# Side-chain requirements of a minibinder against a Holliday junction resolvase

The target was the Holliday junction resolvase of *Caldimicrobium thiodismutans*, modelled with this sequence: MKILGVDPGLLNLGCVLLEVKEKKLNLIKAETIKAPPKQSLSQRLFFLYQAFKKLLKSERPEFLVVEEPIPKINPHSTAKVFQAQAIVLIIAEEESIPIRYYNPSFWKKYLCGDGKATKAEVKNFLKAFIGKEFDAKIKDEHTTDALAMALVLALDLNLL

The starting design was a 65-residue minibinder: MREVRTRYIEVNGRNFRVFLIFHVEDGKSLVTAAVVQLGKRKGYIFDKPAESEETMIEYVKEKLQ

Folding the sequences together gives this model.
């Protein structure tokens, strides 16, 4: 089973493709899709749409798991995160791929036993499951959070 | 390659979910870590290989006493 974890950010998408087969974990791909900063909003949204749609069509995950955004102090930042999330939702519907939502508190509690787990604690738990491939493939916080959600969904579905 | 096996254990009347992490190579498996969830408390990571999964469970039970 292939699960795509998605962490929407400020006109970017942290994406991690995790495969679970016969209780075995395989970290297939990790990337952050970033809309070019010197384009109009509509051009940046269209870039994310095209890139994410291409990813879904090529990898064909059986589930998406998306972080439920928490409103940011800055309303413009909040809008950009929800705009990035909306692109994911639209494309998942077009491709008929089921979506699960996790808030940060939930997946941190599920993974670490603490809904307020630190960044370092989250990474320690992920490295226990994934091993050396974590450092090789996970390069930023967006892909860290995307991996965490994909792993939590795999555990929540009893695939492990 | 890594394989995960879920176990439920009881220590002092409390139940804990334990994820046993195995390194699998050439048809051989070695338990290399255990991740223990403690409900409302922060979990533990045992990041030392053990001779068997039974030995790893004993380490986890001792820590939870």
């Amino acid at each position: 089973m292939k699960i795509l974890g998605v962490d929407p950010g400020l006109l970017n998408l942290g994406c991690v493709l995790l495969e679970v087969k016969e209780k075995k974990l395989n970290l297939i791909k990790a990337e952050t899709i970033k809309a070019p900063p010197k384009q109009s909003l509509s051009q940046r949204l269209f870039f994310l749409y095209q890139a994410f749609k291409k990813l879904l069509k090529s990898e064909r995950p059986e589930f998406l798991v998306v972080e439920e955004p928490i409103p940011k102090i800055n309303p413009h930042s909040t809008a950009k995160v929800f705009q990035a999330q909306a692109i994911v939702l639209i494309i998942a519907e077009e491709e008929s791929i089921p979506i699960r939502y996790y808030n940060p508190s939930f997946w941190k509690k599920y993974l670490c036993g603490d809904g307020k787990a630190t960044k370092a604690e989250v990474k320690n738990f992920l490295k226990a499951f994934i091993g050396k491939e974590f450092d090789a493939k996970i390069k930023d916080e967006h892909t860290t959070d995307a991996l965490a959600m994909a792993l939590v969904l795999a555990l929540d579905l009893n695939l492990l | 390659m890594r394989e995960v096996r879920t176990r439920y254990i009881e220590v002092n009347g409390r139940n804990f979910r334990v994820f046993l992490i195995f390194h699998v190579e050439d048809g051989k498996s070695l338990v290399t870590a255990a991740v223990v969830q403690l409900g409302k408390r922060k979990g533990y990571i045992f990041d030392k290989p053990a001779e068997s999964e039974e030995t790893m469970i004993e380490y986890v039970k001792e820590k939870l006493q």

The site on the target comprised a strand at Lys24 to Asn26, helical residues including Tyr110, Phe125, Ala128, Phe129 and Leu155, and loop residues including Lys23, Cys112, Gly113 and Leu160. All structures and binding outcomes were computed predictions, not measurements.

## 1. Candidate K40D

With K40D in place, the binder was predicted to far outbind the starting design, which had no reliable placement on the target. The new Asp40, in a binder loop, only grazed target Lys109. Reversing the charge may have relieved repulsion from that lysine, although so slight a contact hardly explained the size of the gain. The mutation was carried forward.

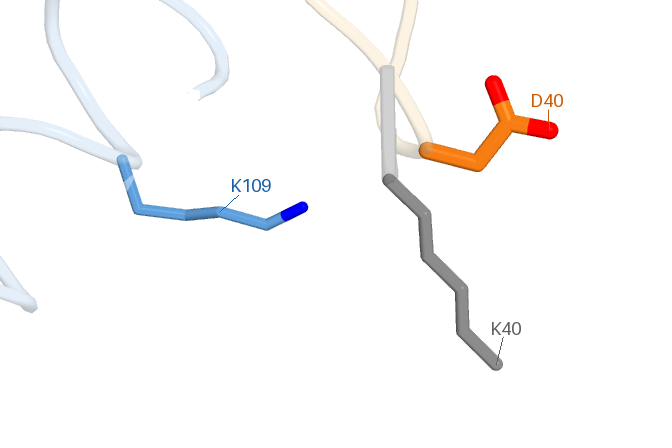
K40D beside target Lys109, with the old side chain in gray, the new one in orange and the target in blue. Only one of the repeated predictions is pictured each time, with dashes for its possible hydrogen bonds; the text counts only contacts that most of the models share.

## 2. Candidate F19S, A34V, G43S

Modelled against the target, variant F19S/A34V/G43S showed a large gain in affinity and became the running best. On binder strand 3, Val34 lay against target Phe125 and Phe129, where alanine had made no lasting contact. On strand 4, Ser43 hydrogen-bonded to the target's Cys112 backbone, as glycine had, and also met Phe125. On strand 2, Ser19 kept contact with target Phe129 but gave up Leu155. Better coverage of the aromatic pair plausibly helped, but this comparison isolated no single mutation.

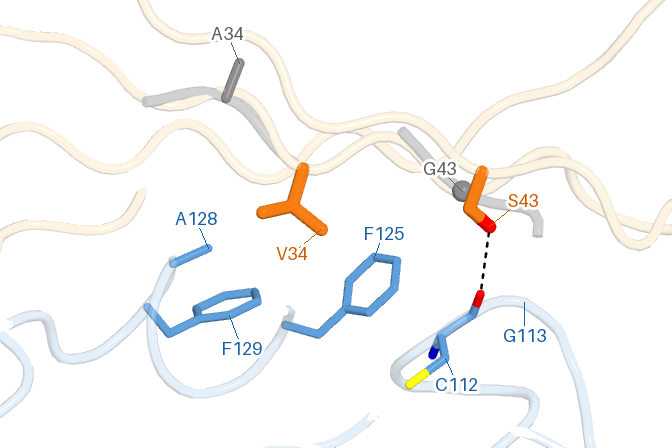
G43S and A34V with target Cys112, Gly113, Phe125, Ala128 and Phe129.

## 3. Candidate Q37E

For Q37E, the predicted outcome was a large loss of affinity. Binder Gln37, on strand 3, had no persistent target contact, yet glutamate left the binding mode uncertain. The contacts did not explain this, and glutamine stayed.

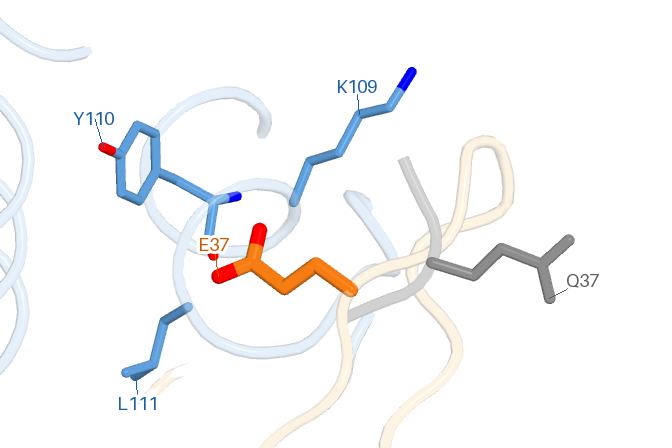
Q37E laid onto the earlier design's pose, near target Lys109, Tyr110 and Leu111.

## 4. Candidate R2F, S19Q

With R2F and S19Q, the binder was predicted to fall far short of the running best, and could not be placed reliably. Arg2, on binder strand 1, had paired backbones with target Leu25, hydrogen-bonded to the backbones of Ala128 and Phe129, and rested against Phe129 and Ile130. A phenylalanine side chain cannot donate hydrogen bonds, although replacing binder Ser19 beside target Phe129 may also have mattered. Neither mutation was kept.

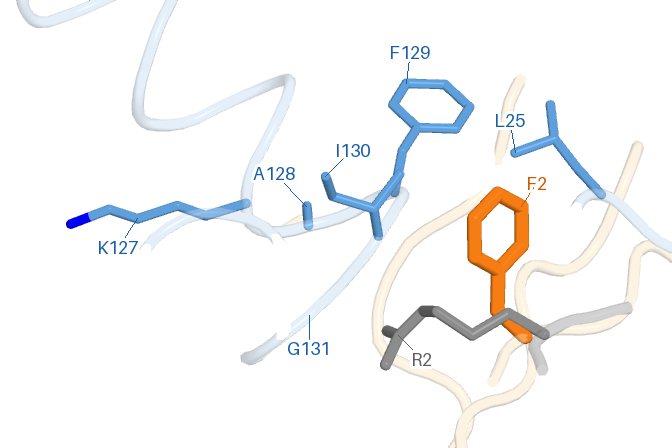
R2F with target Leu25 and Lys127 through Gly131.

## 5. Candidate E3R, V4L, I21Y

Variant E3R/V4L/I21Y showed a large computed loss in affinity and was discarded, with no dependable bound structure. Binder Glu3 had touched target Lys23, while binder Val4 paired with that lysine's backbone and nestled among target Leu25, Phe129 and Leu160. Binder Ile21, on strand 2, also met that phenylalanine. Larger side chains may have crowded this cluster, or the new arginine may have repelled the lysine.

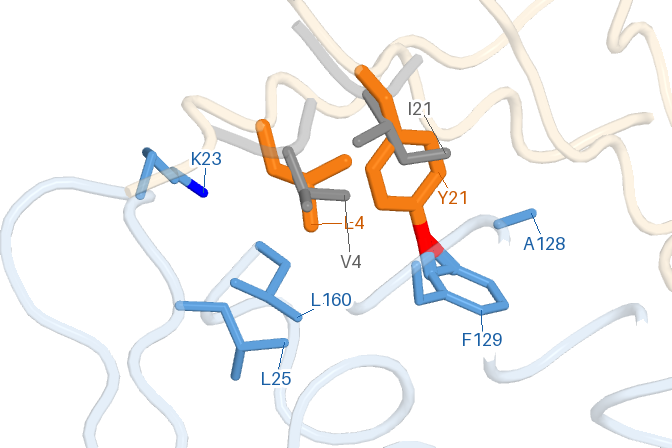
V4L and I21Y with target Lys23, Leu25, Ala128, Phe129 and Leu160.

## 6. Candidate R17W

For R17W, the prediction was a large loss of affinity. Arg17, on binder strand 2, had lain against target Tyr110 and hydrogen-bonded to its backbone, whereas the variant had no settled position. A rigid indole probably could not reproduce arginine's flexible reach, and Arg17 remained.

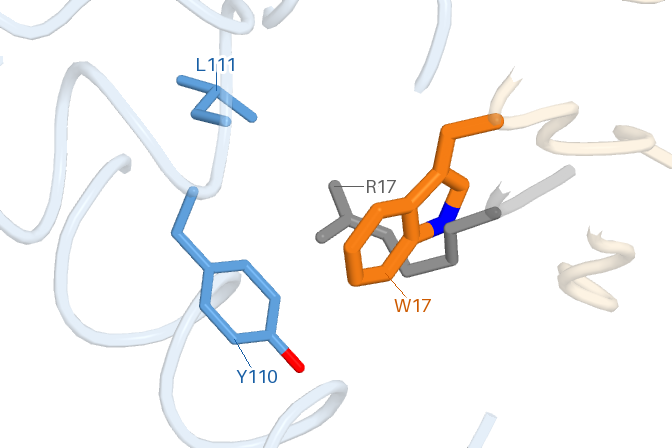
R17W with target Tyr110 and Leu111.

## 7. Candidate F22R, K63E

With F22R and K63E in place, the binder was predicted to outbind the running best, and both were carried forward. Neither position, on strand 2 and the helix respectively, touched the target consistently before or after. Binder Arg5 replaced Glu3 against target Lys23, but the contacts offered no clear reason for the gain.

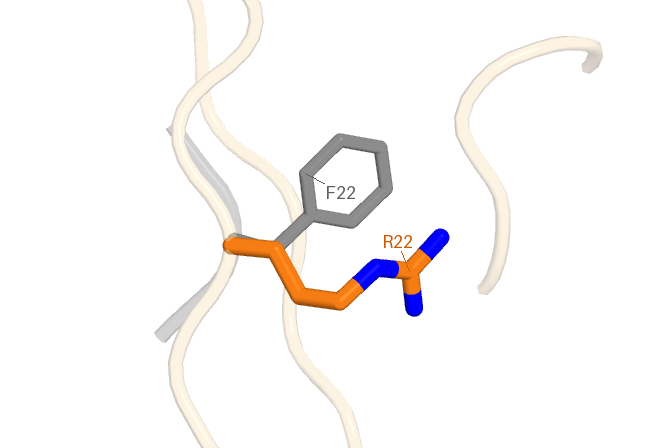
F22R, with no target residue close enough to be drawn.

## 8. Candidate S19F, S43G

Modelled against the target, variant S19F/S43G showed essentially unchanged affinity and was not adopted. Binder Phe19 reached target Tyr110 and Leu155 as well as Phe129. Binder Gly43 lost the bond to target Cys112, while binder Lys42 gained backbone pairing with target Gly113, and strand 1 shed some contacts. Because both mutations restored starting residues, the result suggested that A34V had supplied much of candidate 2's gain.

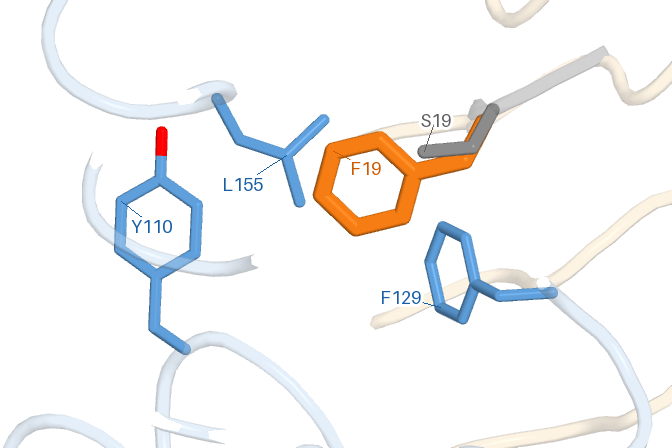
S19F with target Tyr110, Phe129 and Leu155.

## 9. Candidate V4M, R5E

For V4M with R5E, the predicted outcome was a large loss of affinity, and both were dropped. No credible complex emerged. Methionine may have been too long for binder Val4's niche among target Leu25, Phe129 and Leu160, but its effect could not be separated from the charge reversal beside target Lys23.

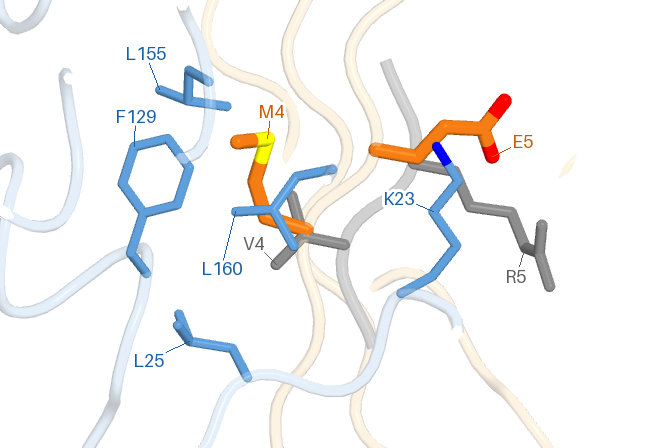
V4M and R5E laid onto the earlier design's pose, with target Lys23, Leu25, Phe129, Leu155 and Leu160.

## 10. Candidate R5Y

With R5Y in place, the binder was predicted to roughly match the running best, which stayed unchanged. Tyrosine leaned on target Lys23 as arginine had, suggesting that this strand 1 contact did not require a positive charge.

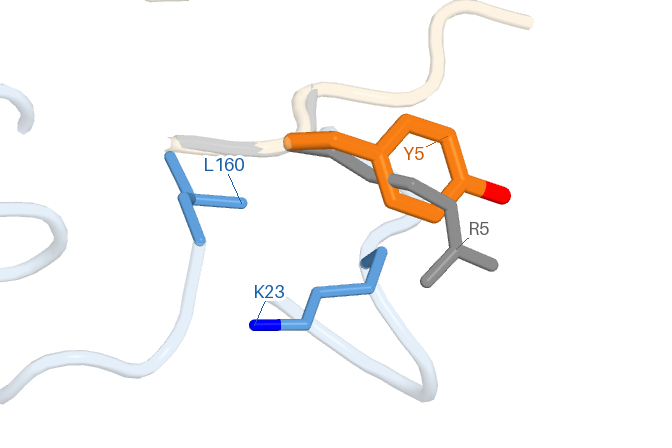
R5Y with target Lys23 and Leu160.

## 11. Candidate R41Q, I45D

Variant R41Q/I45D showed a large computed loss in affinity and was rejected. Binder loop residue Arg41 had sat near the like-charged target Lys116, whereas glutamine touched target Asp114. On strand 4, Ile45 had covered target Asn124, Phe125 and Ala128, but aspartate only brushed Ala128. Losing that largely nonpolar contact probably outweighed any electrostatic relief.

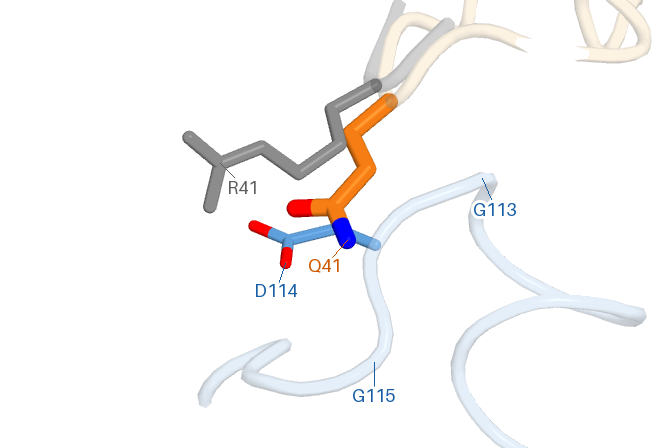
R41Q with target Gly113, Asp114 and Gly115.

## 12. Candidate M1L, V4Y

For M1L with V4Y, the prediction was a loss of affinity, so neither was retained. At the binder's N-terminus, leucine kept methionine's contact with target Lys24 but lost Asn26. Binder Tyr4 preserved valine's contacts and added a hydrogen bond to the target's Phe129 backbone, and binder Glu3 formed a salt bridge with target Lys24. However, binder Arg2 lost its pairing with target Leu25, and binder Arg5 left target Lys23. Accommodating the ring may have disturbed the strand.

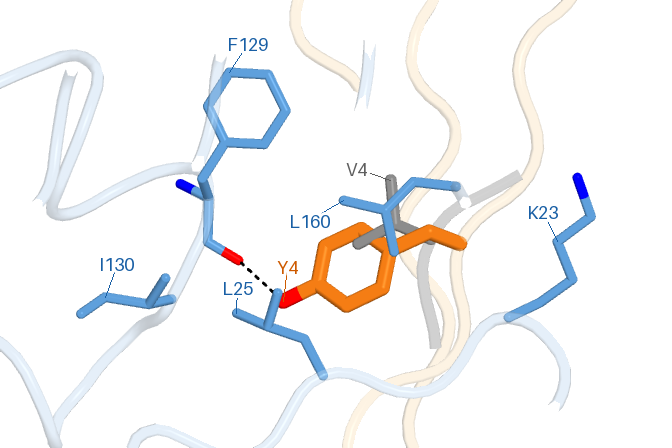
V4Y with target Lys23, Leu25, Phe129, Ile130 and Leu160.

## 13. Candidate T32I, Y44M

With T32I and Y44M, predicted binding was about level with the running best, and neither was adopted. Binder Ile32, on strand 3, gained contact with target Ala128, as did binder Ile21, while Ile45 lost it, suggesting that packing was merely redistributed. Position 44, on strand 4, had no stable target contact with either side chain.

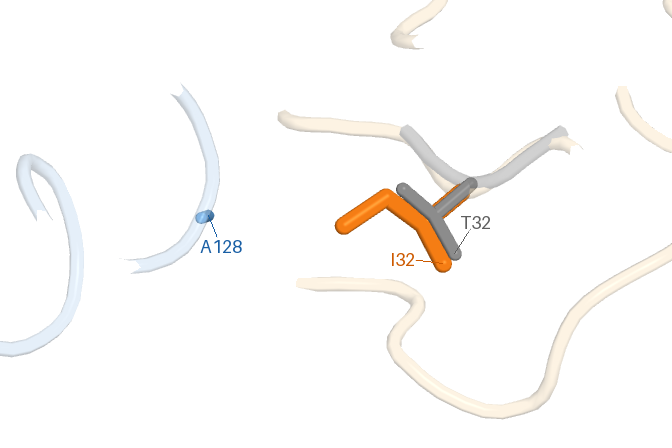
T32I with target Ala128.

## 14. Candidate R2Y

Modelled against the target, variant R2Y showed a large loss in affinity and was set aside. Tyrosine retained the pairing with target Leu25 and the contact with Ile130, but hydrogen-bonded to the backbone of Ile130 instead of Ala128. Consistent with candidate 4, this suggested that arginine's charge and hydrogen-bond geometry suited the carbonyls at the end of this target helix.

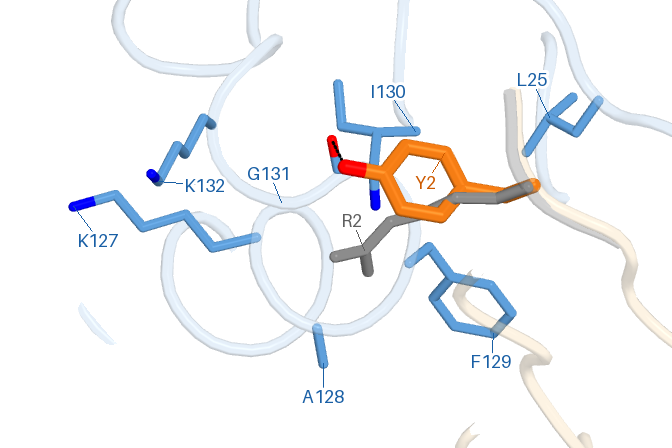
R2Y with target Leu25 and Lys127 through Lys132.

## 15. Candidate V4N

For V4N, the predicted outcome was a large loss of affinity, with no well-defined bound position. Asparagine is close to valine in size, but its amide was probably ill suited to burial among target Leu25, Phe129 and Leu160, and it favors strands less. Valine stayed.

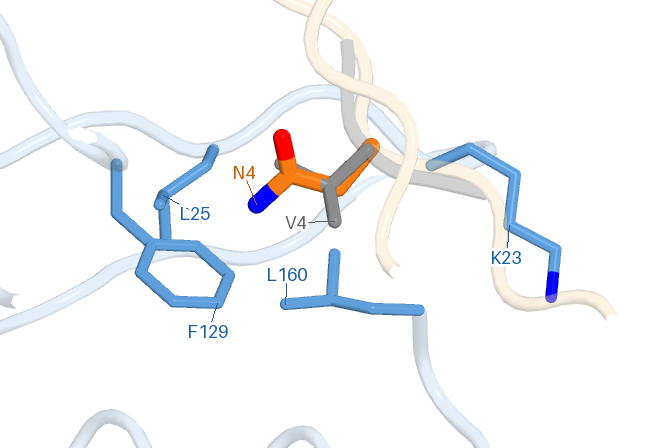
V4N laid onto the earlier design's pose, with target Lys23, Leu25, Phe129 and Leu160.

## 16. Candidate T6S, Y44Q

With T6S and Y44Q in place, the binder was predicted to underperform the running best, and both were discarded. Thr6, on binder strand 1, had hydrogen-bonded to the target's Leu160 backbone, whereas serine only skimmed Leu155 and Leu160. Threonine's methyl group may have oriented its hydroxyl. Binder position 44 still lacked a lasting contact, though an indirect effect remained possible.

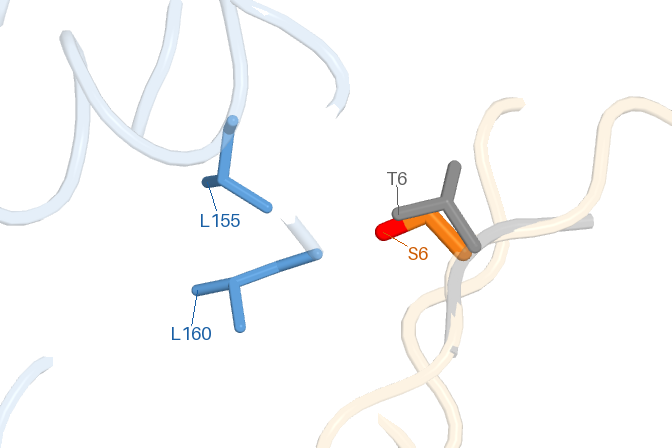
T6S with target Leu155 and Leu160.

## 17. Candidate S43M, I45A

Variant S43M/I45A showed a large computed loss in affinity and was not kept. Binder Met43 touched target Cys112 and Phe125 but lacked serine's hydrogen bond, and binder Ala45 lost isoleucine's contacts. Since candidate 8 had tolerated losing that bond, and candidate 11 had also suffered on replacing Ile45, the truncation was the likelier cause, though it was never tested alone.

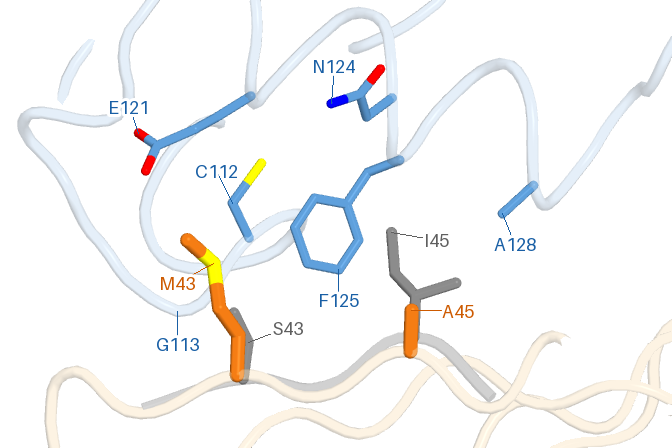
S43M and I45A with target Cys112, Gly113, Glu121, Asn124, Phe125 and Ala128.

## 18. Candidate V36S

For V36S, the prediction was a large loss of affinity, and valine was retained. Val36, on binder strand 3, had rested on target Gly113, whereas serine only grazed Tyr110. Binder Ser43 still touched target Cys112 but lost its hydrogen bond, and binder Arg41 met target Lys109. Valine's branched, nonpolar side chain probably helped seat the sheet against this target loop.

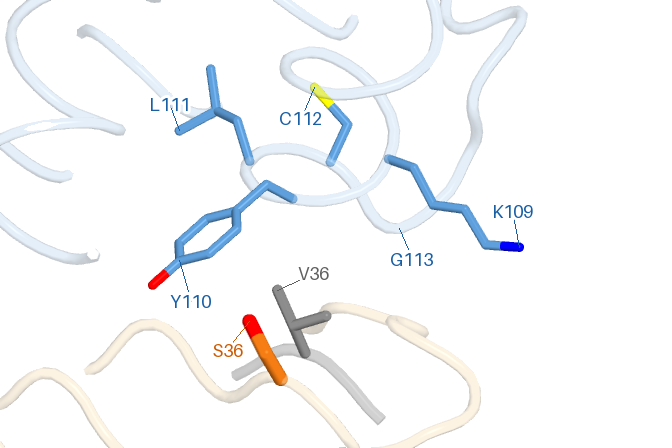
V36S with target Lys109 through Gly113.

## The final design and what the target favored

The best design overall was candidate 7, which carried K40D, F19S, A34V, G43S, F22R and K63E and was predicted to bind far better than the start, with a confidently modelled interface.

Its sequence was: MREVRTRYIEVNGRNFRVSLIRHVEDGKSLVTAVVVQLGDRKSYIFDKPAESEETMIEYVKEELQ

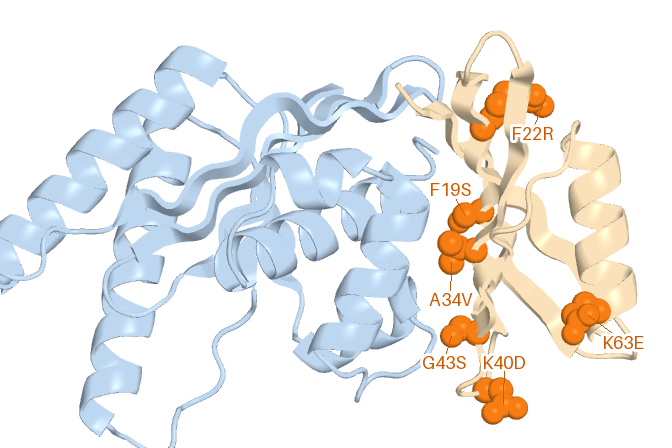
The final complex, with the target in pale blue, the binder in pale orange and side chains that differ from the start as orange spheres.

The predictions favored a first binder strand paired with the backbone of target Lys23 and Leu25. That strand did best with arginine at position 2 to reach the target's Ala128 backbone, a compact hydrophobic valine at 4, and probably threonine at 6. Across the binder's sheet, they favored branched nonpolar residues: Val34 on target Phe125 and Phe129, Val36 on target Gly113, and probably Ile45 on the helix bearing Phe125. They also preferred binder Arg17 against target Tyr110, and aspartate over lysine at binder position 40.

Binder positions 5, 19, 32, 43 and 44 tolerated some variation. The predictions disfavored aromatic residues at 2 and 17, polar residues at 4 and 36, and glutamate at 37. On the weaker evidence of combined mutations, they also disfavored larger side chains at 4 and small or charged ones at 45.